Computational notebook: an antibody Fv against a HAD family hydrolase

The target is a HAD family hydrolase from Bacillota, possibly one domain of it, with the sequence: MIKIDIPSYKDISIKYLVFDYNGTLAADGKIDNGIKNKLNKLSEIIEIFVLTADTFGTVREYLKDTNVKLHIISKENGTQDKVDFIKNLGLENCVAVGNGNNDSLMLKEAGLGICILGKEGCATNTLLNSDLVIKSIEDCIELFFNTDRLKASLRG
The starting binder is an antibody Fv, with heavy and light chains: VH: QVQLQQSGAELAKPGASVNLSCKASGYTFTNYDYHWVKQRPGQGLEWIGYIIPGIGSASYNQQFKDKATLTADKSSSTAYMQLSRLTYEDSSVYYCARTDHRSSDFYYALDVWGTGTTVTVSS VL: DVLMTQIPLSLPVSLGDQASISCRSSQNFGESSGSDFLEWYLQKPGQSPKLLIYKLSTRFSGVPDRFSGSGSGTDFTLKISRVEAEDLGVYYCFQTFRVQGTFGSGTKLEIK

Folding the sequences together gives this model.
């Protein structure tokens, strides 16, 4: 667990880190090996989940060499399935990371919502409902190794 | 009253499997995560893993990932641990314990423990 | 993986004595929140373990104030200001800094 005291904001307790896959963790369906290695290191201290429809098993194959946990969501109810998942995890202990329109409610409800404005862009509603906007997944993951960056970005 | 009721003693042969149960009563089952702990005779405590019943996700000590399988049945308020391919070294007392899933204030804090299930592996 | 070493393995005492039990981790848990991930348990003979201390120094409900936990970095201590007969048993520290938790080797508190 990572605990962060942020002046003039709220204290953040991270038990769970939840990523959407496409457009967030992956670009054009691919994940760099460097990102996988950092996810494995981070998974030693927090539980990491990846949300995807993964109809053809492609995401499962890409993540087989990582310690992250895959959660399958429905194609027709993806927005609600993502919210329901983090509610069952516990909103207050959850950091959610996304970019698409179907991530908007999840990022709003999470203890901390992070929008990735990367190569695939992000939906305007998702950006507006997030607590923090980061330009790349690499920089997002680095926040959890250098928590002073979170403090600097969120403090009053 | 809040308690964890564990299943009775198990006698098994090498190579067999056993299924241990941990039934929760007196509180909402899914508000808690369930941990399992091994204690060999005259020895210390070894953490096996835990399960989050609300999502069915389990995490394991690497030494036990090929030995133990954790499950939960929300309808019966029961956590389970299956031990597979038993050897003599699996002869131990196995405890279940709970932690408040919703707390942001403490990490595990195993506040309620079962009474333990003795597993004896002998030929 | 994190190894938790307890010293001493056996601690003979007289009733009313002060007792001190050390727990040392093989890794530094860091400055920010690392020390909060240490817990202490007591197992009396023939019983299940019981939670005594969590978050380094917070006593669990019903635990007498003669028990105190402290420490930082790699070094942690459980103190009992005045040992009573009900305090006898084996004490375990437990690190929760990692998702894979680790119990210490145990310290048996027993009568001289």
């Amino acid at each position: 667990m990572i605990k962060i005291d942020i002046p003039s904001y709220k204290d953040i307790s991270i038990k769970y880190l939840v990523f959407d896959y496409n457009g967030t963790l992956a670009a054009d369906g691919k994940i760099d090996n460097g990102i996988k290695n950092k996810l494995n290191k981070l998974s030693e201290i927090i539980e990491i989940f990846v949300l995807t429809a993964d109809t053809f098993g492609t995401v499962r194959e890409y993540l087989k060499d990582t310690n992250v946990k895959l959660h399958i969501i429905s194609k027709e109810n993806g927005t609600q399935d993502k919210v329901d998942f983090i509610k069952n995890l516990g909103l207050e202990n959850c950091v959610a990371v996304g970019n698409g329109n179907n991530d908007s409610l999840m990022l709003k409800e999470a203890g901390l919502g992070i929008c990735i404005l990367g190569k695939e862009g992000c939906a305007t509603n998702t950006l507006l409902n997030s607590d923090l906007v980061i330009k790349s997944i690499e920089d997002c993951i680095e926040l959890f190794f250098n928590t002073d960056r979170l403090k600097a970005s969120l403090r009053g | 009253q809040v308690q964890l009721q564990q299943s009775g003693a198990e006698l098994a042969k090498p190579g067999a499997s056993v299924n241990l149960s941990c039934k929760a009563s007196g509180y909402t089952f899914t508000n808690y995560d369930y941990h399992w702990v091994k204690q060999r005779p005259g020895q210390g405590l070894e953490w096996i893993g835990y399960i989050i019943p609300g999502i069915g996700s389990a995490s394991y000590n690497q030494q036990f990932k090929d030995k133990a399988t954790l499950t939960a049945d929300k309808s019966s308020s029961t956590a389970y641990m299956q031990l597979s391919r038993l050897t003599y070294e699996d002869s131990s007392v196995y405890y279940c314990a709970r932690t408040d899933h919703r707390s942001s204030d403490f990490y595990y804090a195993l506040d309620v423990w079962g009474t333990g299930t003795t597993v004896t592996v002998s030929s | 993986d994190v190894l938790m070493t307890q010293i001493p393995l056996s601690l003979p005492v007289s009733l009313g004595d002060q007792a001190s039990i050390s727990c040392r981790s093989s890794q530094n848990f860091g400055e920010s929140s690392g020390s909060d991930f240490l817990e202490w348990y007591l197992q009396k003979p023939g019983q299940s373990p019981k939670l005594l201390i969590y978050k380094l120094s917070t006593r669990f409900s019903g635990v007498p104030d003669r028990f105190s936990g402290s420490g930082s970095g790699t070094d942690f201590t459980l103190k009992i200001s005045r040992v009573e007969a009900e305090d006898l048993g084996v004490y375990y520290c437990f690190q929760t800094f990692r998702v894979q938790g680790t119990f210490g080797s145990g310290t048996k508190l027993e009568i001289k």

Every structure and outcome here is computed, not measured: each effect comes from comparing how a structure prediction model scores the interfaces. Residues are numbered sequentially along each chain; binder residues carry the prefix H: or L:, and target residues carry none.

The first step combines H:Ser57→Trp + H:His101→Phe + L:Phe37→Ile. In the starting design, the baseline here, H:Ser57 in CDR-H2 packs against Phe49 and hydrogen-bonds to Lys69. H:His101 in CDR-H3 hydrogen-bonds to Tyr16, packs on it, and reaches the backbone of Leu89. L:Phe37 in CDR-L1 packs on Met1. The triple variant ranks far worse, so the baseline stays. The binder is now placed differently: H:Trp57 lies against Ile45, H:Phe101 against Phe145, and L:Ile37 holds no steady contact. One likely factor is that phenylalanine cannot make the hydrogen bonds that histidine made, though the three substitutions are not separated.

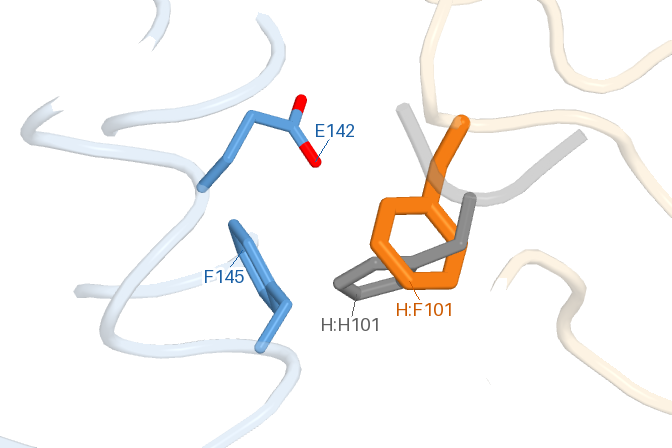
Close-up of H:His101→Phe, with the old binder laid onto the new pose and target residues Glu142 and Phe145 drawn; the old side chain is gray, the new one orange and the target's residues blue. Each close-up shows one of several predicted models, with close polar atoms joined by dashes; the text goes by what most predictions agree on, which may be fewer bonds.

The next step is H:Ser104→Gln + L:Ser33→Glu. H:Ser104, in CDR-H3, hydrogen-bonds through its backbone to Ser13, while L:Ser33, in CDR-L1, only grazes Lys3. The pair ranks far worse and is dropped. The model finds no placement it trusts, so the new contacts cannot be read. Glutamate near Lys3 looks reasonable on charge alone, which makes the larger glutamine at H:104 a possible culprit, but nothing here isolates it.

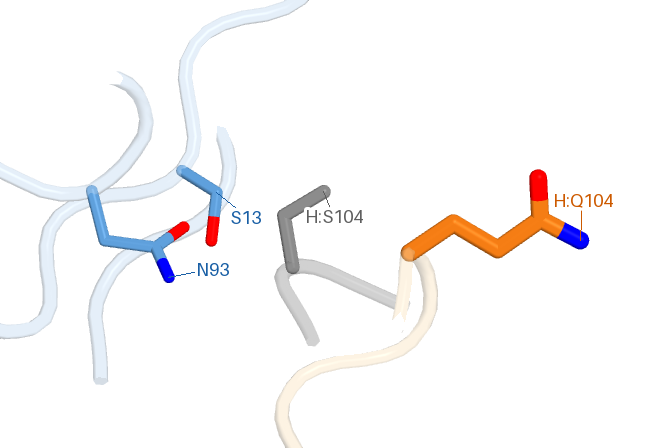
Close-up of H:Ser104→Gln, the variant laid onto the earlier design's pose, with target residues Ser13 and Asn93 drawn.

Now come H:Tyr50→His + H:Ile55→Asn + H:Arg102→Phe. H:Tyr50 in CDR-H2 hydrogen-bonds to Glu47. H:Ile55, in the same loop, packs into a group formed by Phe49, Phe85, Asn88 and Leu89. H:Arg102 in CDR-H3 has only a light touch on Asn93. This variant ranks far worse, again without a dependable pose, and the baseline is unchanged. Polar asparagine is probably a poor replacement for isoleucine among Phe49, Phe85 and Leu89, although the other two substitutions may share the blame.

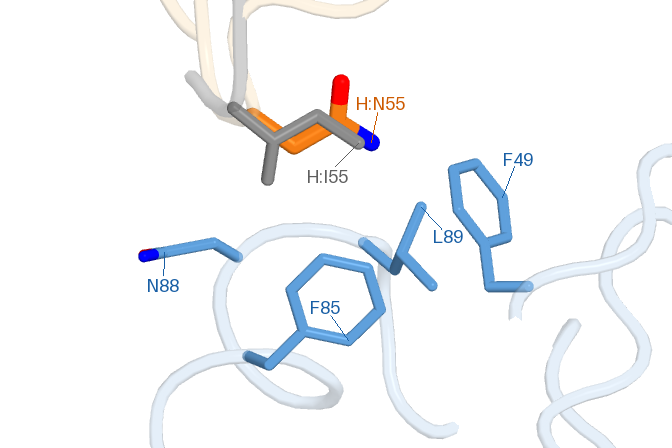
Close-up of H:Ile55→Asn, the variant laid onto the earlier design's pose, with target residues Phe49, Phe85, Asn88 and Leu89 drawn.

H:Tyr107→Met + L:Val99→Asp follows. H:Tyr107, in CDR-H3, packs on Met1. L:Val99, in CDR-L3, pairs backbone to backbone with Glu44 and rests its side chain on Glu44, Ile45 and Ile46. Far worse is the ranking, and the baseline holds. No trustworthy pose emerges, so no contacts can be compared. Aspartate would put a negative charge beside Glu44 and next to two isoleucines, a likely mismatch; the part played by methionine is unknown.

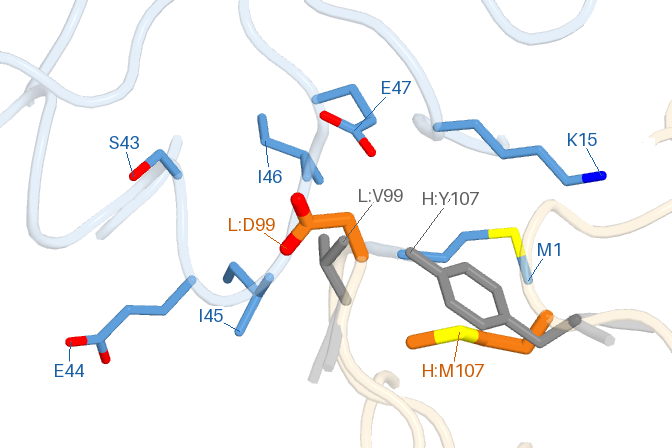
Close-up of L:Val99→Asp and H:Tyr107→Met, the variant laid onto the earlier design's pose, with target residues Met1, Lys15, Ser43, Glu44, Ile45, Ile46 and Glu47 drawn.

The next step returns to two positions already tried, with H:Ser57→Glu + L:Ser33→Asn. As before, H:Ser57 packs on Phe49 and hydrogen-bonds to Lys69, and L:Ser33 barely meets Lys3. This pair ranks better, and both substitutions carry forward into a new baseline. H:Glu57 keeps the packing on Phe49, and L:Asn33 gains a hydrogen bond to the backbone of Lys3. The bonds from H:Ser57 and the backbone of H:Ala58 to Lys69 disappear. A negative charge in the neighborhood of Lys69 may compensate, but the model shows no direct contact between them here.

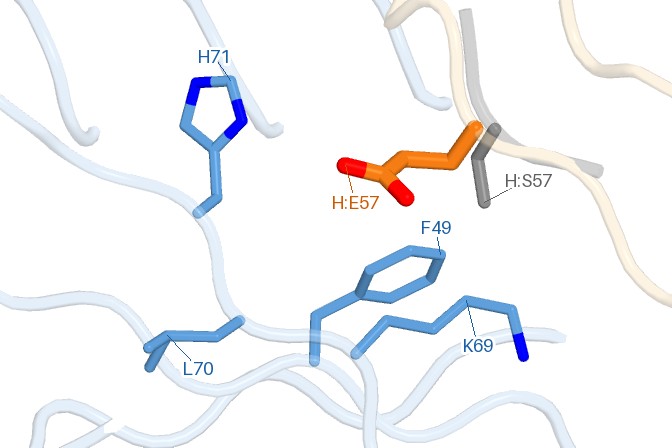
Close-up of H:Ser57→Glu, with target residues Phe49, Lys69, Leu70 and His71 drawn.

On that baseline, the next step makes H:Ile55→Val + H:Phe106→Leu + L:Arg98→Tyr. H:Ile55 still packs on Phe49, Phe85, Asn88 and Leu89. H:Phe106 in CDR-H3 lightly touches Met1 and Lys15. L:Arg98 in CDR-L3 packs on Glu44 and forms a salt bridge with it. The result ranks better, and all three substitutions join the baseline. H:Val55 keeps all four contacts, H:Leu106 has no steady one, and L:Tyr98 gives up the salt bridge but packs on both Glu44 and Ile45. Tyrosine's aromatic ring may suit the neighboring isoleucine, though the gain belongs to the set.

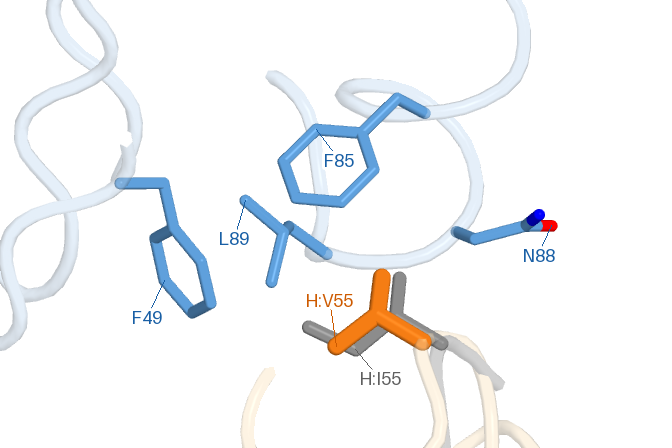
Close-up of H:Ile55→Val, with target residues Phe49, Phe85, Asn88 and Leu89 drawn.

Next is H:Tyr50→Met + H:Asp100→Gln + L:Tyr98→Trp. In the baseline H:Tyr50 both hydrogen-bonds to and packs on Glu47, H:Asp100 in CDR-H3 bonds through its backbone to Lys15, and L:Tyr98 covers Glu44 and Ile45. The variant ranks far worse and is set aside. L:Trp98 preserves the contacts of tyrosine, whereas H:Met50 is left with a faint touch on Glu47 and H:Gln100 with one on Lys15. Methionine cannot replace tyrosine's hydrogen bond to Glu47, which probably contributes.

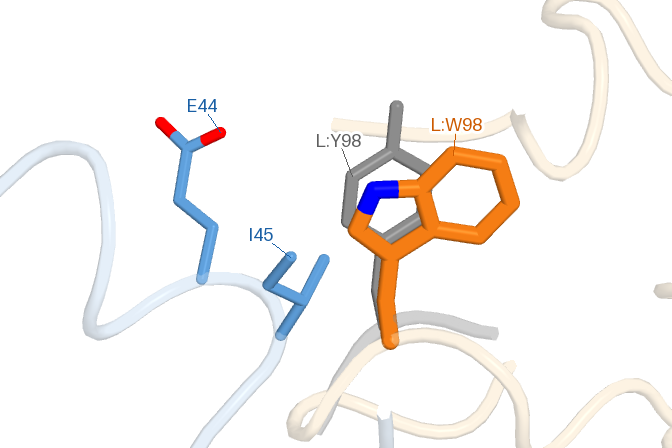
Close-up of L:Tyr98→Trp, with target residues Glu44 and Ile45 drawn.

The following step tests H:Val55→Gln + H:Ser59→Tyr + H:Tyr108→Met. H:Val55 sits among Phe49, Phe85, Asn88 and Leu89; H:Ser59, also in CDR-H2, hydrogen-bonds to Glu47 and Lys69; H:Tyr108 in CDR-H3 packs on Met1 and Lys15. Together the substitutions rank far worse, leaving the baseline in place. The predicted pose is too uncertain to interpret. Polar glutamine is a doubtful fit for the largely nonpolar surroundings of H:55, but three contact positions changed at once.

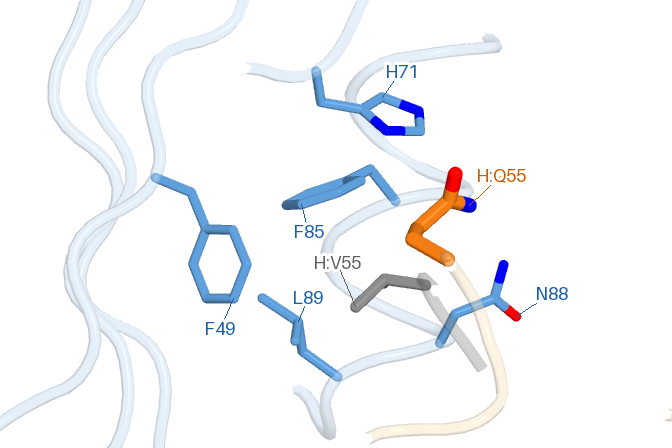
Close-up of H:Val55→Gln, the variant laid onto the earlier design's pose, with target residues Phe49, His71, Phe85, Asn88 and Leu89 drawn.

Another three-part step is H:Val55→Thr + H:Tyr107→Gln + L:Val99→Asn. Besides the H:Val55 packing, the baseline has H:Tyr107 against Met1 and Lys3, with a backbone bond to Lys15, and L:Val99 paired with Glu44 and packed on Glu44, Ile45 and Ile46. This variant too ranks far worse, and nothing is kept. The model reaches no firm pose. All three new side chains are polar and replace residues that pack on nonpolar neighbors, a plausible common weakness.

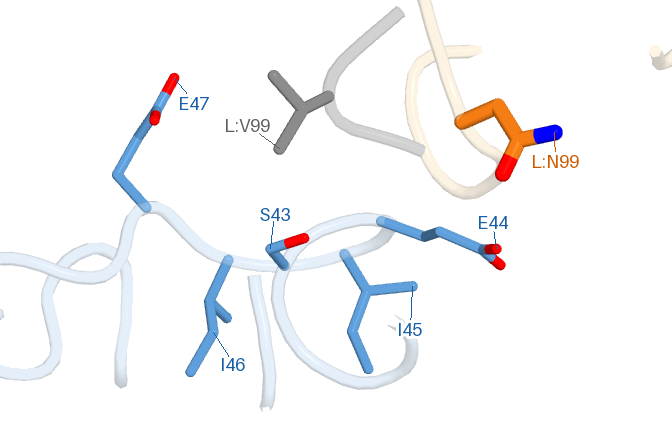
Close-up of L:Val99→Asn, the variant laid onto the earlier design's pose, with target residues Ser43, Glu44, Ile45, Ile46 and Glu47 drawn.

H:Gly54→Leu + L:Phe97→Thr comes next. H:Gly54, in CDR-H2, just brushes Asn88, and L:Phe97, in CDR-L3, packs on Ile45. The pair ranks worse, so the baseline is retained. H:Leu54 now packs on Asn88, and L:Thr97 pairs through its backbone with Met1 but loses Ile45. Elsewhere, H:Val55 no longer packs on Phe49. Exchanging a large aromatic side chain for small threonine probably costs nonpolar contact, more than the extra leucine contact returns.

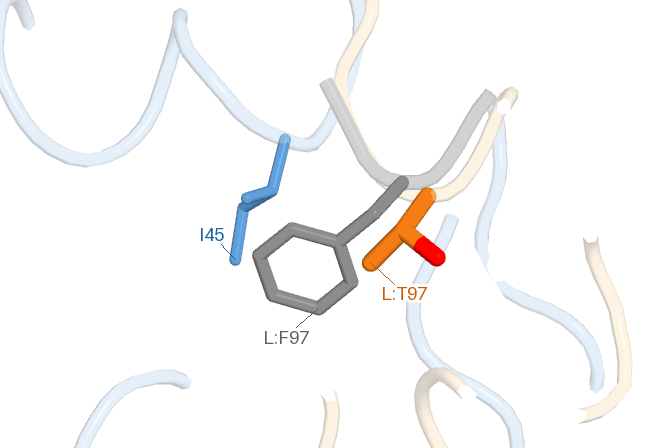
Close-up of L:Phe97→Thr, with target residue Ile45 drawn.

The next step is H:Ser104→Tyr + H:Tyr107→Asp + L:Tyr98→Asn. In the baseline H:Ser104 makes only light contact with Met1, Lys3, Ser13 and Asn93, while H:Tyr107 and L:Tyr98 hold the contacts already described. The variant ranks far worse and is not adopted. The pose shifts: H:Tyr104 packs on Gly34, Ile35, Lys38 and Glu138, while H:Asp107 and L:Asn98 have only marginal contacts. Losing two aromatic side chains likely weakens the original packing, but the shift blurs any single cause.

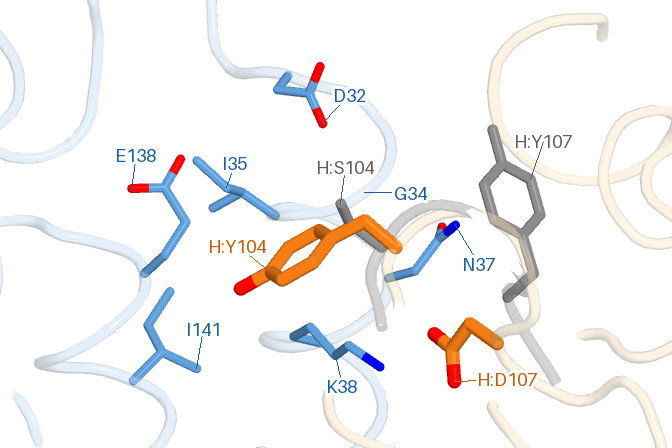
Close-up of H:Ser104→Tyr and H:Tyr107→Asp, the old binder laid onto the new pose, with target residues Asp32, Gly34, Ile35, Asn37, Lys38, Glu138 and Ile141 drawn.

Then comes H:Glu57→Asp + H:Ser103→Thr + H:Tyr108→Trp. H:Glu57 packs on Phe49 and Lys69, H:Ser103 in CDR-H3 bonds through its backbone to Lys15, and H:Tyr108 packs on Met1 and Lys15. This set ranks about level with the baseline, which therefore stays. H:Asp57 keeps both contacts and adds His71, H:Thr103 moves its backbone bond to Asn93, and H:Trp108 adds Asn93 to its packing. The substitutions conserve charge, polarity and aromaticity respectively, which may explain why so little changes overall.

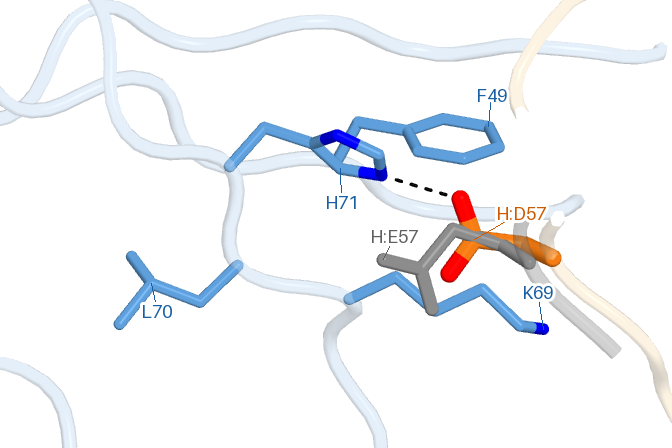
Close-up of H:Glu57→Asp, with target residues Phe49, Lys69, Leu70 and His71 drawn.

H:Val55→Ile + H:Tyr107→Phe + L:Tyr98→Lys revisits three contact positions; in the baseline, valine and both tyrosines keep their usual partners. The combination ranks worse and is discarded. The binder lands elsewhere, with H:Ile55 on Ile2, Phe144, Phe145 and Thr147, H:Phe107 on Asn37, Lys38 and Lys41, and L:Lys98 on Asp65. Isoleucine occupied H:55 in the starting design without this displacement, so it is unlikely to be the whole cause. The contacts do not settle which substitution is.

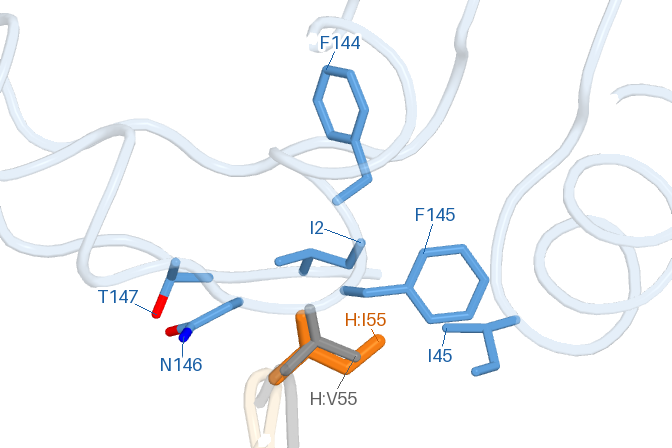
Close-up of H:Val55→Ile, the old binder laid onto the new pose, with target residues Ile2, Ile45, Phe144, Phe145, Asn146 and Thr147 drawn.

In the next step, H:Tyr50→Asn + H:Asp100→Tyr + L:Tyr98→Arg, the old residues touch Glu47, Lys15, and Glu44 with Ile45, respectively. The ranking is worse, and the baseline remains. L:Arg98 still packs on Glu44 and Ile45, but H:Asn50 and H:Tyr100 have no steady contact. H:His101 gains a bond to the backbone of Asn88, evidently without making up the difference. The loss of tyrosine's contacts with Glu47 is a reasonable suspect.

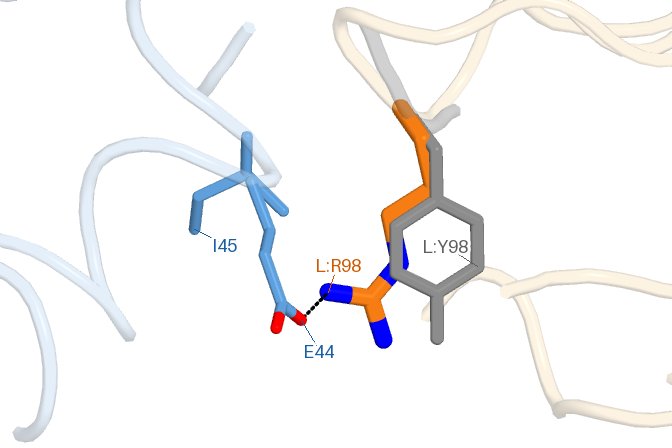
Close-up of L:Tyr98→Arg, with target residues Glu44 and Ile45 drawn.

H:Asp100→Arg + H:Tyr108→Trp + L:Tyr98→Lys starts from the same baseline contacts: H:Asp100 to Lys15, H:Tyr108 to Met1 and Lys15, and L:Tyr98 to Glu44 and Ile45. It ranks worse, and none of it is kept. L:Lys98 forms a salt bridge with Glu44 but no longer packs on Ile45; H:Arg100 and H:Trp108 barely meet the target. Placing positive arginine near Lys15 is probably unfavorable.

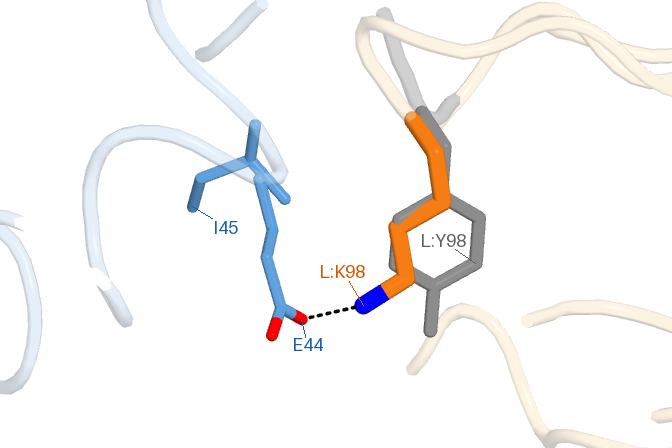
Close-up of L:Tyr98→Lys, with target residues Glu44 and Ile45 drawn.

Another step joins H:Asp33→Val + H:Glu57→Asp + L:Tyr98→Ile. H:Asp33, in CDR-H1, lies lightly against Tyr16, while H:Glu57 and L:Tyr98 make their established contacts. The variant ranks far worse, and the baseline is untouched. No pose is predicted with confidence. H:Asp57 appeared earlier in a set that ranked level, so suspicion falls more on the other two substitutions, both of which replace polar side chains with aliphatic ones.

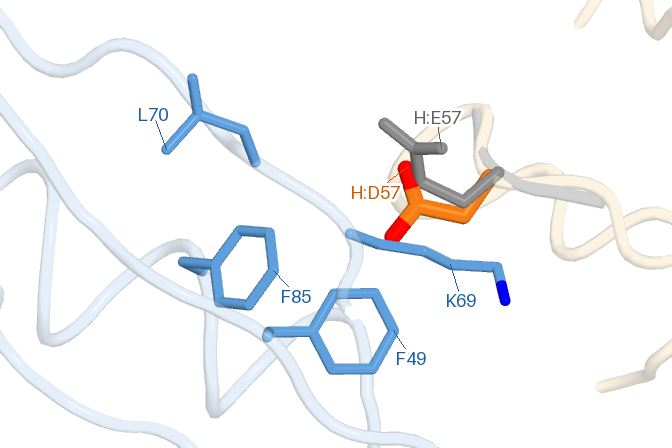
Close-up of H:Glu57→Asp, the variant laid onto the earlier design's pose, with target residues Phe49, Lys69, Leu70 and Phe85 drawn.

With H:Gly54→Pro + H:Ser103→Val, the old glycine only skims Asn88 and the old serine bonds through its backbone to Lys15. The pair ranks about the same as the baseline, which is not replaced. H:Pro54 stays just as lightly placed, and H:Val103 packs on Ser13 and Lys15 while its backbone bonds to Asn93. The new packing may offset contacts lost elsewhere, including the backbone bond from H:Tyr107 to Lys15.

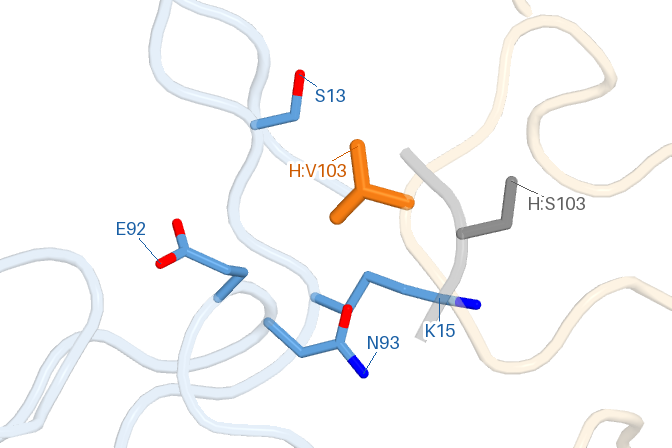
Close-up of H:Ser103→Val, with target residues Ser13, Lys15, Glu92 and Asn93 drawn.

The overall best is thus the baseline carrying H:Ser57→Glu, L:Ser33→Asn, H:Ile55→Val, H:Phe106→Leu and L:Arg98→Tyr. It ranks far better than the starting design, and its predicted interface is confident: VH: QVQLQQSGAELAKPGASVNLSCKASGYTFTNYDYHWVKQRPGQGLEWIGYIIPGVGEASYNQQFKDKATLTADKSSSTAYMQLSRLTYEDSSVYYCARTDHRSSDLYYALDVWGTGTTVTVSS VL: DVLMTQIPLSLPVSLGDQASISCRSSQNFGESNGSDFLEWYLQKPGQSPKLLIYKLSTRFSGVPDRFSGSGSGTDFTLKISRVEAEDLGVYYCFQTFYVQGTFGSGTKLEIK

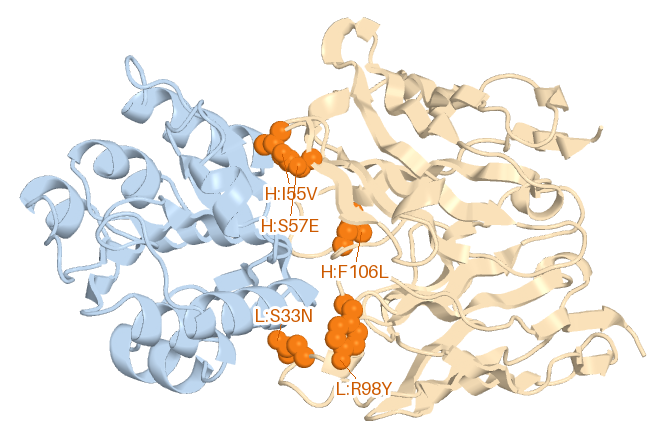
The whole final complex, with the target pale blue, the binder pale orange and the side chains that differ from the start shown as orange spheres.

Taken together, the predictions favor a binder that matches a mixed surface. H:55 should carry a compact aliphatic side chain against Phe49, Phe85 and Leu89: valine is in the best design, isoleucine worked at the start, and every set with asparagine, glutamine or threonine ranks far worse. At L:98, tyrosine over Glu44 and Ile45 is favored; tryptophan, lysine, arginine, asparagine and isoleucine all appear in losing sets, even when a salt bridge to Glu44 forms. L:Val99 is best left nonpolar beside Ile45 and Ile46, and L:Phe97 best left large and aromatic.

Polar contacts matter as well. H:Tyr50 is worth keeping for Glu47, as is H:Ser59 for Glu47 and Lys69. An acidic residue at H:57 suits the area around Lys69, with glutamate in the best design and aspartate tolerated in one set. L:Asn33 is favored for its bond to the backbone of Lys3. In CDR-H3, H:Tyr107 should stay near Met1 and Lys3, and H:Asp100 near Lys15, while H:103 accepts serine, threonine or valine with little change.

What to avoid is polar side chains in the nonpolar patches, bulk at H:104, and changes to several contact positions at once. Most of these lessons come from combined substitutions, so they are leads for single-substitution tests, not settled rules.